Q: The target is a PilZ domain-containing protein from Marinobacter, and the binder is an 80-residue minibinder.

Target sequence: MKPVAKPNLRNQQRVDVATKITIEKPDGCCLTCSVSNMSRTGVMVSCDQETIKELIPDQRAPAPGSWISVKTRFSVPVIPTQPVSVIADGNIVHMRRIARDEFQVGIQFAEFEGNGFDYVDRYVGKLLSDARNPA

Starting binder: GDDDDDADSPFIRRARRRDRRLLRRARRRLRRARRAGDRRAVSRARRRAFRVFRRLIRLLKRHPHPSFQELLREFFELLD

In silico complex, binder last:
Amino acid sequence: MKPVAKPNLRNQQRVDVATKITIEKPDGCCLTCSVSNMSRTGVMVSCDQETIKELIPDQRAPAPGSWISVKTRFSVPVIPTQPVSVIADGNIVHMRRIARDEFQVGIQFAEFEGNGFDYVDRYVGKLLSDARNPA
Amino acid sequence: GDDDDDADSPFIRRARRRDRRLLRRARRRLRRARRAGDRRAVSRARRRAFRVFRRLIRLLKRHPHPSFQELLREFFELLD
């Protein structure tokens, strides 16, 4: 039996965030998208049709042999008043149309510059803790 | 099923065995750190697990194989 998708059970490992991310392809294409959620291993971003054509030109579902390598830049508020910049290499591993002009794109982190993993680990950990203790 | 998964090359079989071993070690290390309530040890264990996750990404890109995808998913969940 294939289970019916349960609402938000996967979110115990992902946190909803409202931030911007810059995605750079090796050919120099550079796009800014909105992050939908984040985990210690990746981000899910939302983008429109025009952006998806630039990001994934053939618009085919990503497969391991054909993942598109990208460089991502985003800020995490590890210190509440001083967000830190995170730079991570990643791969586009998921694409799904969720509305007529809205796509979800999954980017899996593959390598962080500097202390980037530690910043994401702390940030995601903080948000997961807050989700369990919302008051 | 009795599909011929034994047709995997010796390289695939060896890499799968090694990475399963690394997964078991990473789980054990992380579980131990969590039980101790040692936040820094948990962070160190996660960082080590991410290094293996990174290696699996590179392996899967060169050798797309269902068992490497499954191992990557298990590391993905472990880094939770």

Where do they meet?

A: The target site includes a strand bearing Gln108 to Phe112, a helix bearing Phe117, Asp118 and Asp121, and loops bearing Gln13, Arg40, Thr41, Pro64 and Trp67. The binder meets it with its second and third helices. All structures and effects on binding here are computed, not measured.

Q: The first design puts D19F+R54Q into the binder. Asp19 has no steady contact, while Arg54 rests against the target's Ala110 and Glu111. What happens?

A: Computed binding goes up, making this the current lead. Gln54 touches target Ala110 and hydrogen-bonds to its backbone, while Phe19 finds no lasting partner. The new bond may help, but the two replacements cannot be separated.

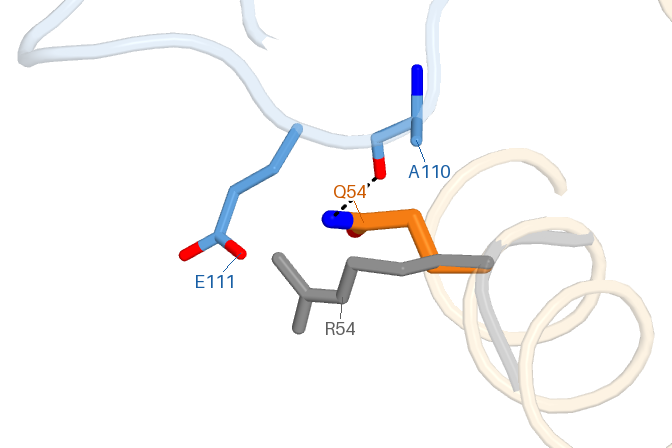
R54Q is shown beside target Ala110 and Glu111, with the old side chain gray, the new one orange and target residues blue. The close-ups each come from a single predicted structure, whose polar contacts are dashed; the discussion ignores those that don't recur across predictions.

Q: What about F53M? In helix 2, Phe53 lies against the target's Thr41 and Gln108.

A: It outperforms in silico and becomes the current lead. Met53 keeps target Thr41, binder Phe76 picks up target Gln108, and binder Lys61 loses its packing with target Asn91. A flexible side chain may let the neighbors settle more comfortably.

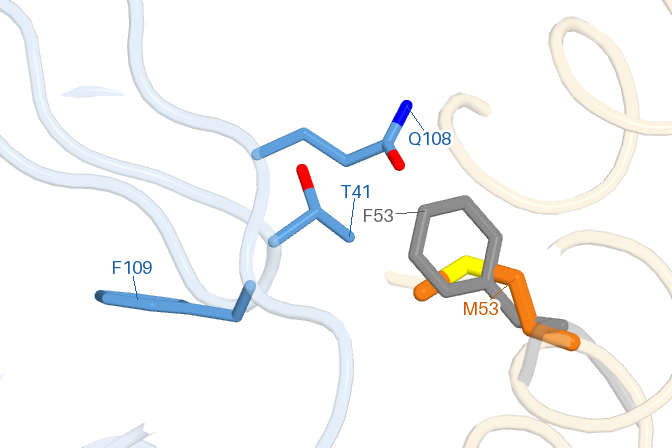
F53M is shown with target Thr41, Gln108 and Phe109.

Q: Next is R46D+L72S. Arg46 touches the target's Arg40 and Phe117 and forms a salt bridge with its Asp121. Leu72 grazes target Trp67 and Gln108.

A: Predicted affinity falls sharply, so both are dropped. No reliable bound arrangement emerges. Aspartate would put a negative charge near target Asp121, a plausible cause, though Ser72 may contribute.

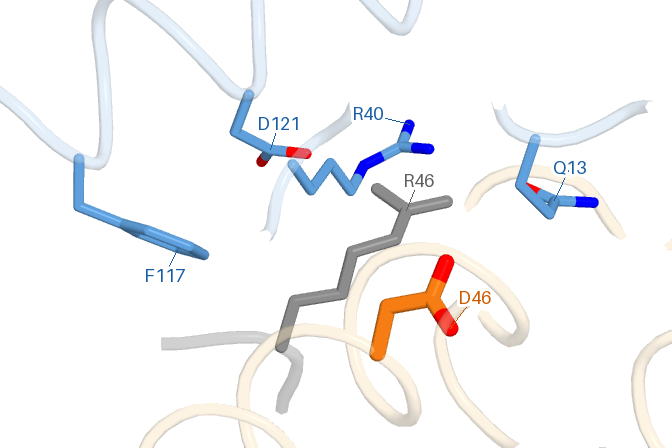
R46D is shown with target Arg40, Phe117 and Asp121.

Q: And A26S, in helix 1, where alanine has no regular target partner?

A: Computed binding holds level, and the current lead stays. Serine has no partner either, which probably explains it, although binder Asp80 loses its contacts with target Gln13.

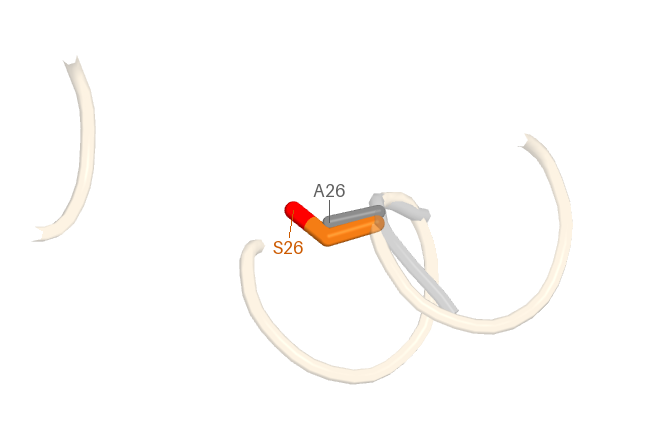
A26S is shown, with no target residue near enough to draw.

Q: What does R47Y+M53S do? Arg47 lies on target Phe117 and pairs with target Asp118, while Met53 touches target Thr41.

A: Predicted affinity is about the same, and neither is kept. Tyr47 retains the Phe117 contact without the salt bridge, and Ser53 has no steady contact. Both lost interactions seem dispensable in this combination.

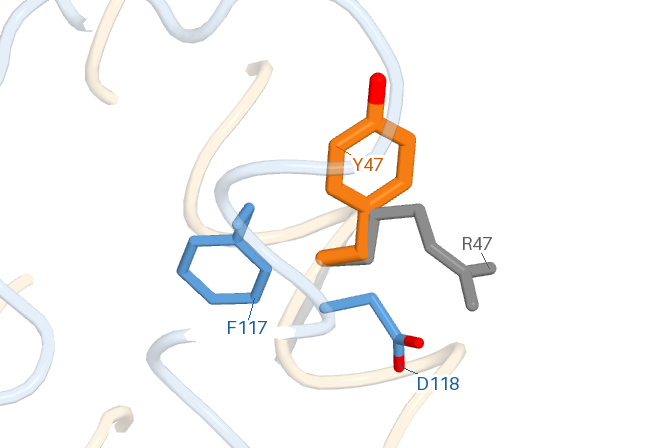
R47Y is shown with target Phe117 and Asp118.

Q: How does P66D+F76Q fare in helix 3? Pro66 has no stable contact, and Phe76 sits against the target's Thr41 and Gln108.

A: The pair is predicted to improve binding and joins the current lead. Gln76 keeps only target Thr41, Asp66 has no steady partner, and binder Asp80 loses a hydrogen bond to the backbone of target Gln13. These contacts do not explain the gain.

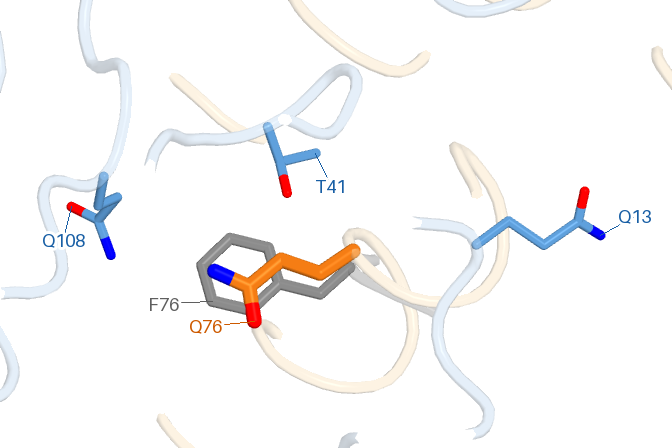
F76Q is shown with target Gln13, Thr41 and Gln108.

Q: Consider F50S+L72R. In helix 2, Phe50 nestles against the target's Phe109, Phe112 and Phe117, while Leu72 brushes its Trp67 and Gln108.

A: This design underperforms badly in silico and is discarded. The binder cannot be placed with confidence. Small, polar serine is probably a poor partner for three aromatic rings, though Arg72 could share the blame.

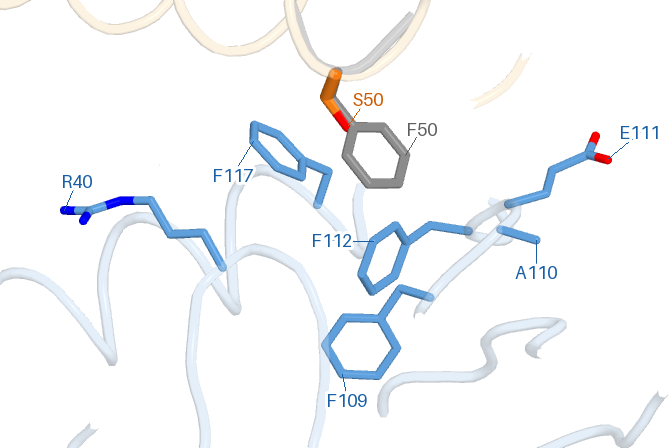
F50S is overlaid on the earlier design's pose, with target Phe109, Phe112 and Phe117.

Q: What of D4P+E77D? Neither Asp4, in a loop, nor Glu77, in helix 3, consistently meets the target.

A: Computed binding is essentially unchanged, so the current lead stands. Pro4 has no steady contact, and Asp77 only skims target Gln12, probably too lightly to matter.

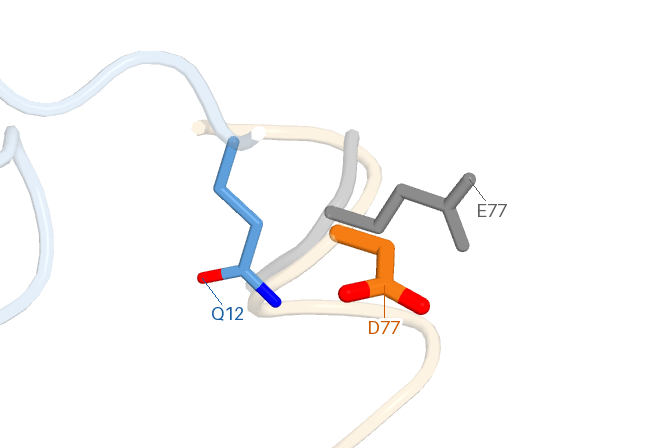
E77D is shown with target Gln12.

Q: Then comes K61W+L79T. Lys61 touches the target's Trp67 and Asn91 and hydrogen-bonds to its Ser69 and Asn91. Leu79 leans on target Thr41.

A: The pair is predicted to impair binding severely and is dropped, with no trustworthy pose to inspect. Bulky tryptophan may be unable to reproduce lysine's hydrogen bonds, and threonine offers less nonpolar surface than leucine. Either could matter.

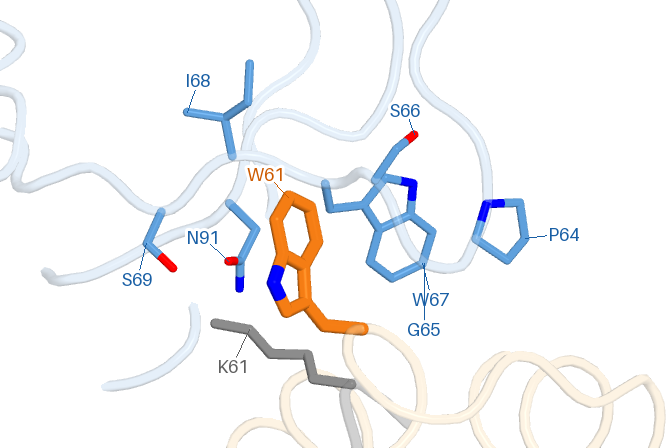
K61W is shown with target residues including Trp67, Ser69 and Asn91.

Q: What about A26S+R44A? Neither Ala26 nor Arg44, in helix 2, has a lasting target contact.

A: It ties with the current lead in silico and is not adopted. The new residues also lack steady contacts, which suggests that the interface depends little on either.

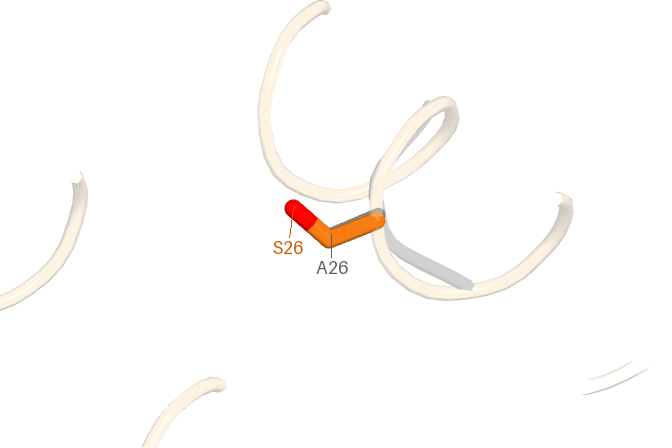
A26S appears without target residues, as none is close enough.

Q: And F50L+Q76M? Phe50 meets the target's three phenylalanines, and Gln76 its Thr41.

A: Computed binding goes down steeply, so neither is kept. Leu50 reaches target Phe112 and Phe117 but misses Phe109, while Met76 keeps target Thr41. Binder Gln54 gains packing with target Ala110, and binder Arg58 a salt bridge with target Glu111. Hydrophobicity alone may not replace the ring at 50, although Met76 is not cleared.

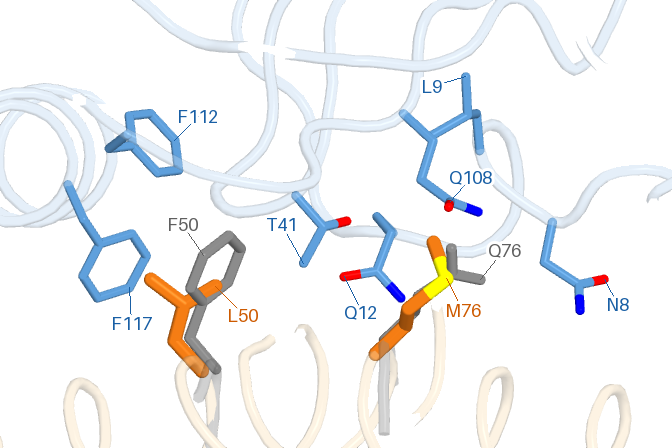
F50L+Q76M is shown with target residues including Thr41, Gln108, Phe112 and Phe117.

Q: How about R46Y+Q76T? Arg46 bridges to target Asp121 and touches its Phe117 and like-charged Arg40. Gln76 contacts target Thr41.

A: Predicted affinity stays level, and the current lead remains. Tyr46 and Thr76 preserve the packing. Binder Ser43 gains a hydrogen bond to target Asp121, and binder Leu79 reaches target Arg40, while binder Lys61 and Asp80 let go of target Ser69 and Gln13, respectively. Relief of charge repulsion may offset the lost salt bridge.

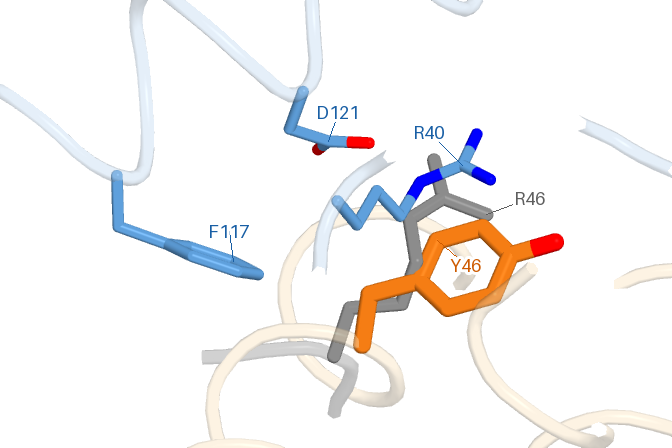
R46Y is shown with target Arg40, Phe117 and Asp121.

Q: What follows from M53R+L72R? Met53 rests on target Thr41, and Leu72 lightly meets target Trp67 and Gln108.

A: Computed binding hardly moves, and the pair is left out. Arg53 touches target Thr41 and hydrogen-bonds to the backbone there and at Phe109, while Arg72 stays peripheral. Binder Phe50 adds target Ala110, and binder Arg58 pairs with target Glu111. The cost of shielding a charge from water may cancel these gains. Tolerance of Arg72 here points toward Ser50 as the problem in F50S+L72R.

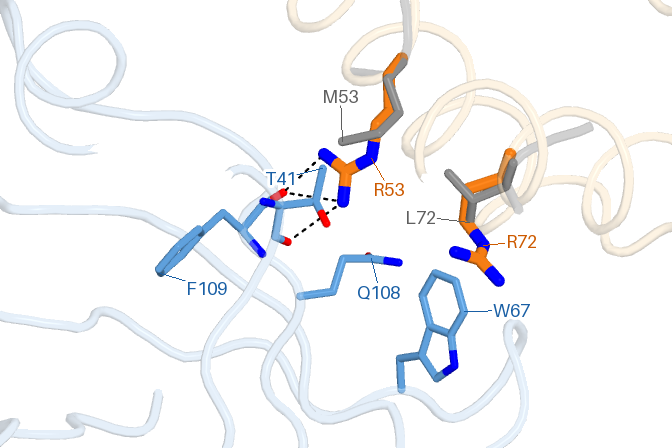
M53R+L72R is shown with target Thr41, Trp67, Gln108 and Phe109.

Q: Next is L60E+Q69N. Leu60 lies against the target's Pro64 and Trp67, and Gln69 against that same proline.

A: The design matches the current lead in silico without replacing it. Glu60 keeps both contacts, perhaps through the nonpolar part of its side chain, while the shorter Asn69 just reaches the proline.

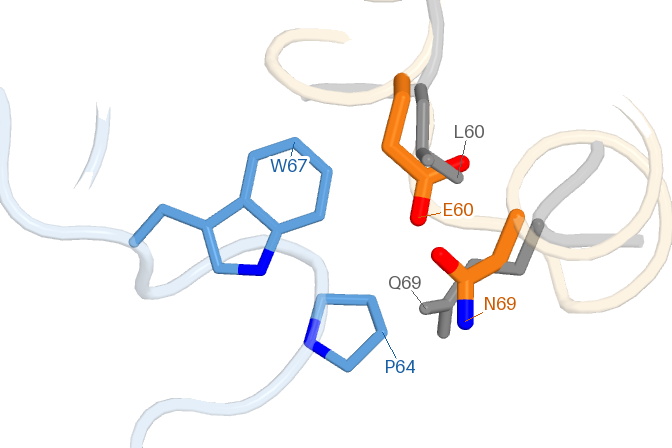
L60E+Q69N is shown with target Pro64 and Trp67.

Q: And R47H+Q54M? Arg47 engages target Phe117 and Asp118, and Gln54 bonds to the backbone of target Ala110.

A: There is no clear change in predicted affinity, so neither carries forward. His47 keeps target Phe117 and trades the salt bridge for a hydrogen bond to Asp118. Met54 loses the backbone bond but touches target Glu111. These exchanges may roughly balance.

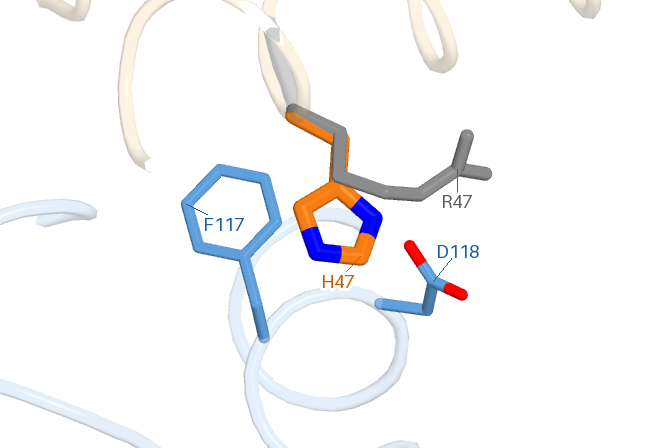
R47H is shown with target Phe117 and Asp118.

Q: What does R35A do? Arg35, in helix 1, has no persistent contact.

A: Computed binding is much the same, and the current lead stays. Binder Gln54 gains packing with target Ala110, but Ala35 sits away from the interface, where side chains probably matter little.

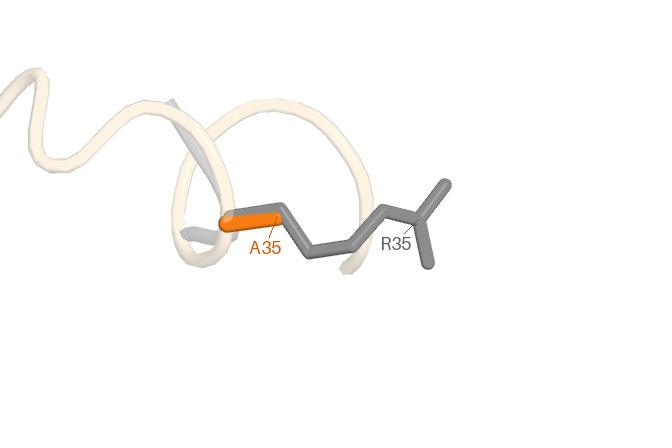
R35A is shown, with no target residue within drawing range.

Q: What about L72I+D80T? Leu72 grazes target Trp67 and Gln108, and the terminal Asp80 rests against target Gln13.

A: The pair is predicted to preserve binding and is not retained. Ile72 brushes only target Gln108, Thr80 skims target Arg40, and binder Lys61 loses its packing with target Trp67. These outer contacts appear adaptable.

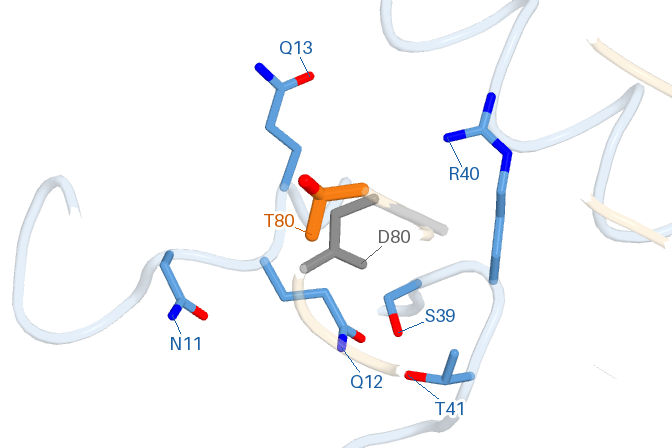
D80T is shown with target residues including Gln13, Arg40 and Thr41.

Q: How does F50N+L72Q compare? Phe50 contacts the target's phenylalanine cluster, and Leu72 skims its Trp67 and Gln108.

A: Predicted affinity falls, and both are dropped. Asn50 retains only target Phe117, and Gln72 grazes target Gln108. Binder Gln54 gains packing with target Ala110 and a bond to the backbone of target Glu111, apparently too little to offset the lost aromatic contacts.

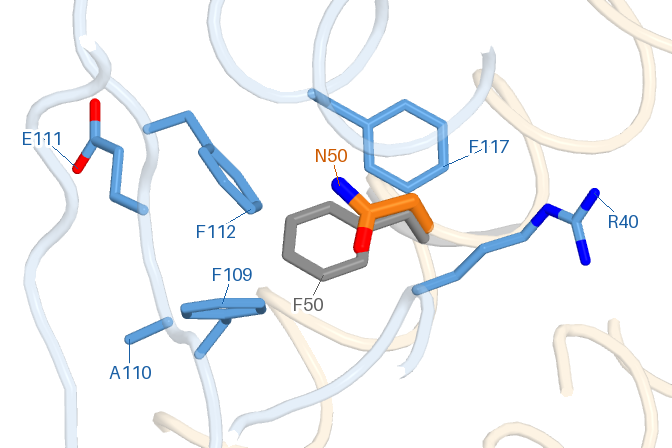
F50N is shown with target residues including Phe109, Phe112 and Phe117.

Q: And R46F+M53Q? Arg46 meets the target's Arg40, Phe117 and Asp121, and Met53 its Thr41.

A: It underperforms by a wide margin in silico, leaving the current lead in place. Phe46 keeps the packing without the salt bridge, Gln53 only brushes target Thr41 and Phe109, and binder Ser43 bonds to target Asp121. Since Tyr46 makes similar contacts and Ser53 is tolerated with none, the contacts do not explain so large a drop.

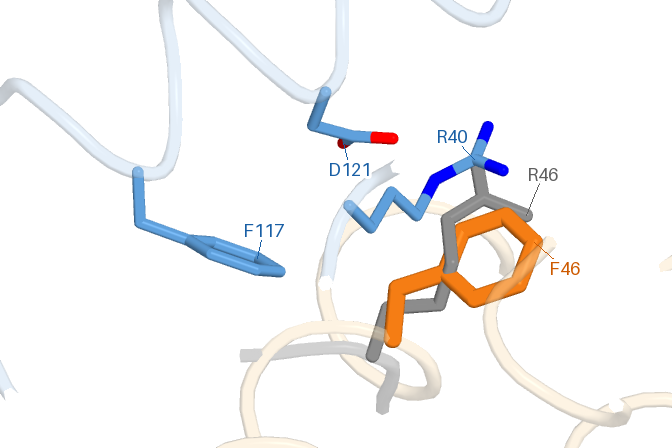
R46F is shown with target Arg40, Phe117 and Asp121.

Q: Which design is best overall?

A: It is the one carrying D19F+F53M+R54Q+P66D+F76Q. Its predicted binding is far better than the starting binder's, and its interface is modelled with confidence.

Final binder: GDDDDDADSPFIRRARRRFRRLLRRARRRLRRARRAGDRRAVSRARRRAFRVMQRLIRLLKRHPHDSFQELLREFQELLD

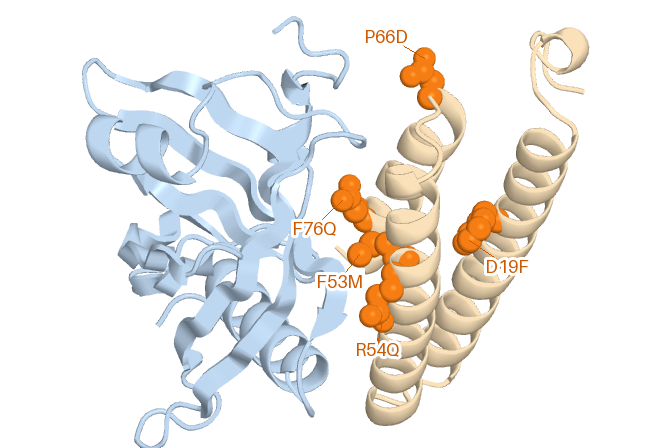
The whole final complex is shown with the target pale blue, the binder pale orange and side chains that differ from the start as orange spheres.

Q: What does this target want from a binder?

A: The predictions most consistently favor phenylalanine at binder position 50, against target Phe109, Phe112 and Phe117. Designs with serine, leucine or asparagine there all lose computed binding, though each carries a second replacement.

They also favor keeping binder Lys61, which hydrogen-bonds to target Ser69 and Asn91, and binder Leu79 against target Thr41, although these two change only together. At 46, arginine pairs with target Asp121 and tyrosine is tolerated, while the designs with aspartate or phenylalanine are ones to avoid.

Methionine at 53 is the only replacement shown to raise predicted affinity alone. Glutamine at 54, bonding to the target's strand backbone, and glutamine at 76, beside target Thr41, each belong to a favored pair. Binder Ile57 supplies nonpolar contact with target Gln108 and Ala110, but is never varied. Binder positions 47, 60, 69, 72 and 80 accept some variation, so the predictions favor exploring there while preserving the aromatic center.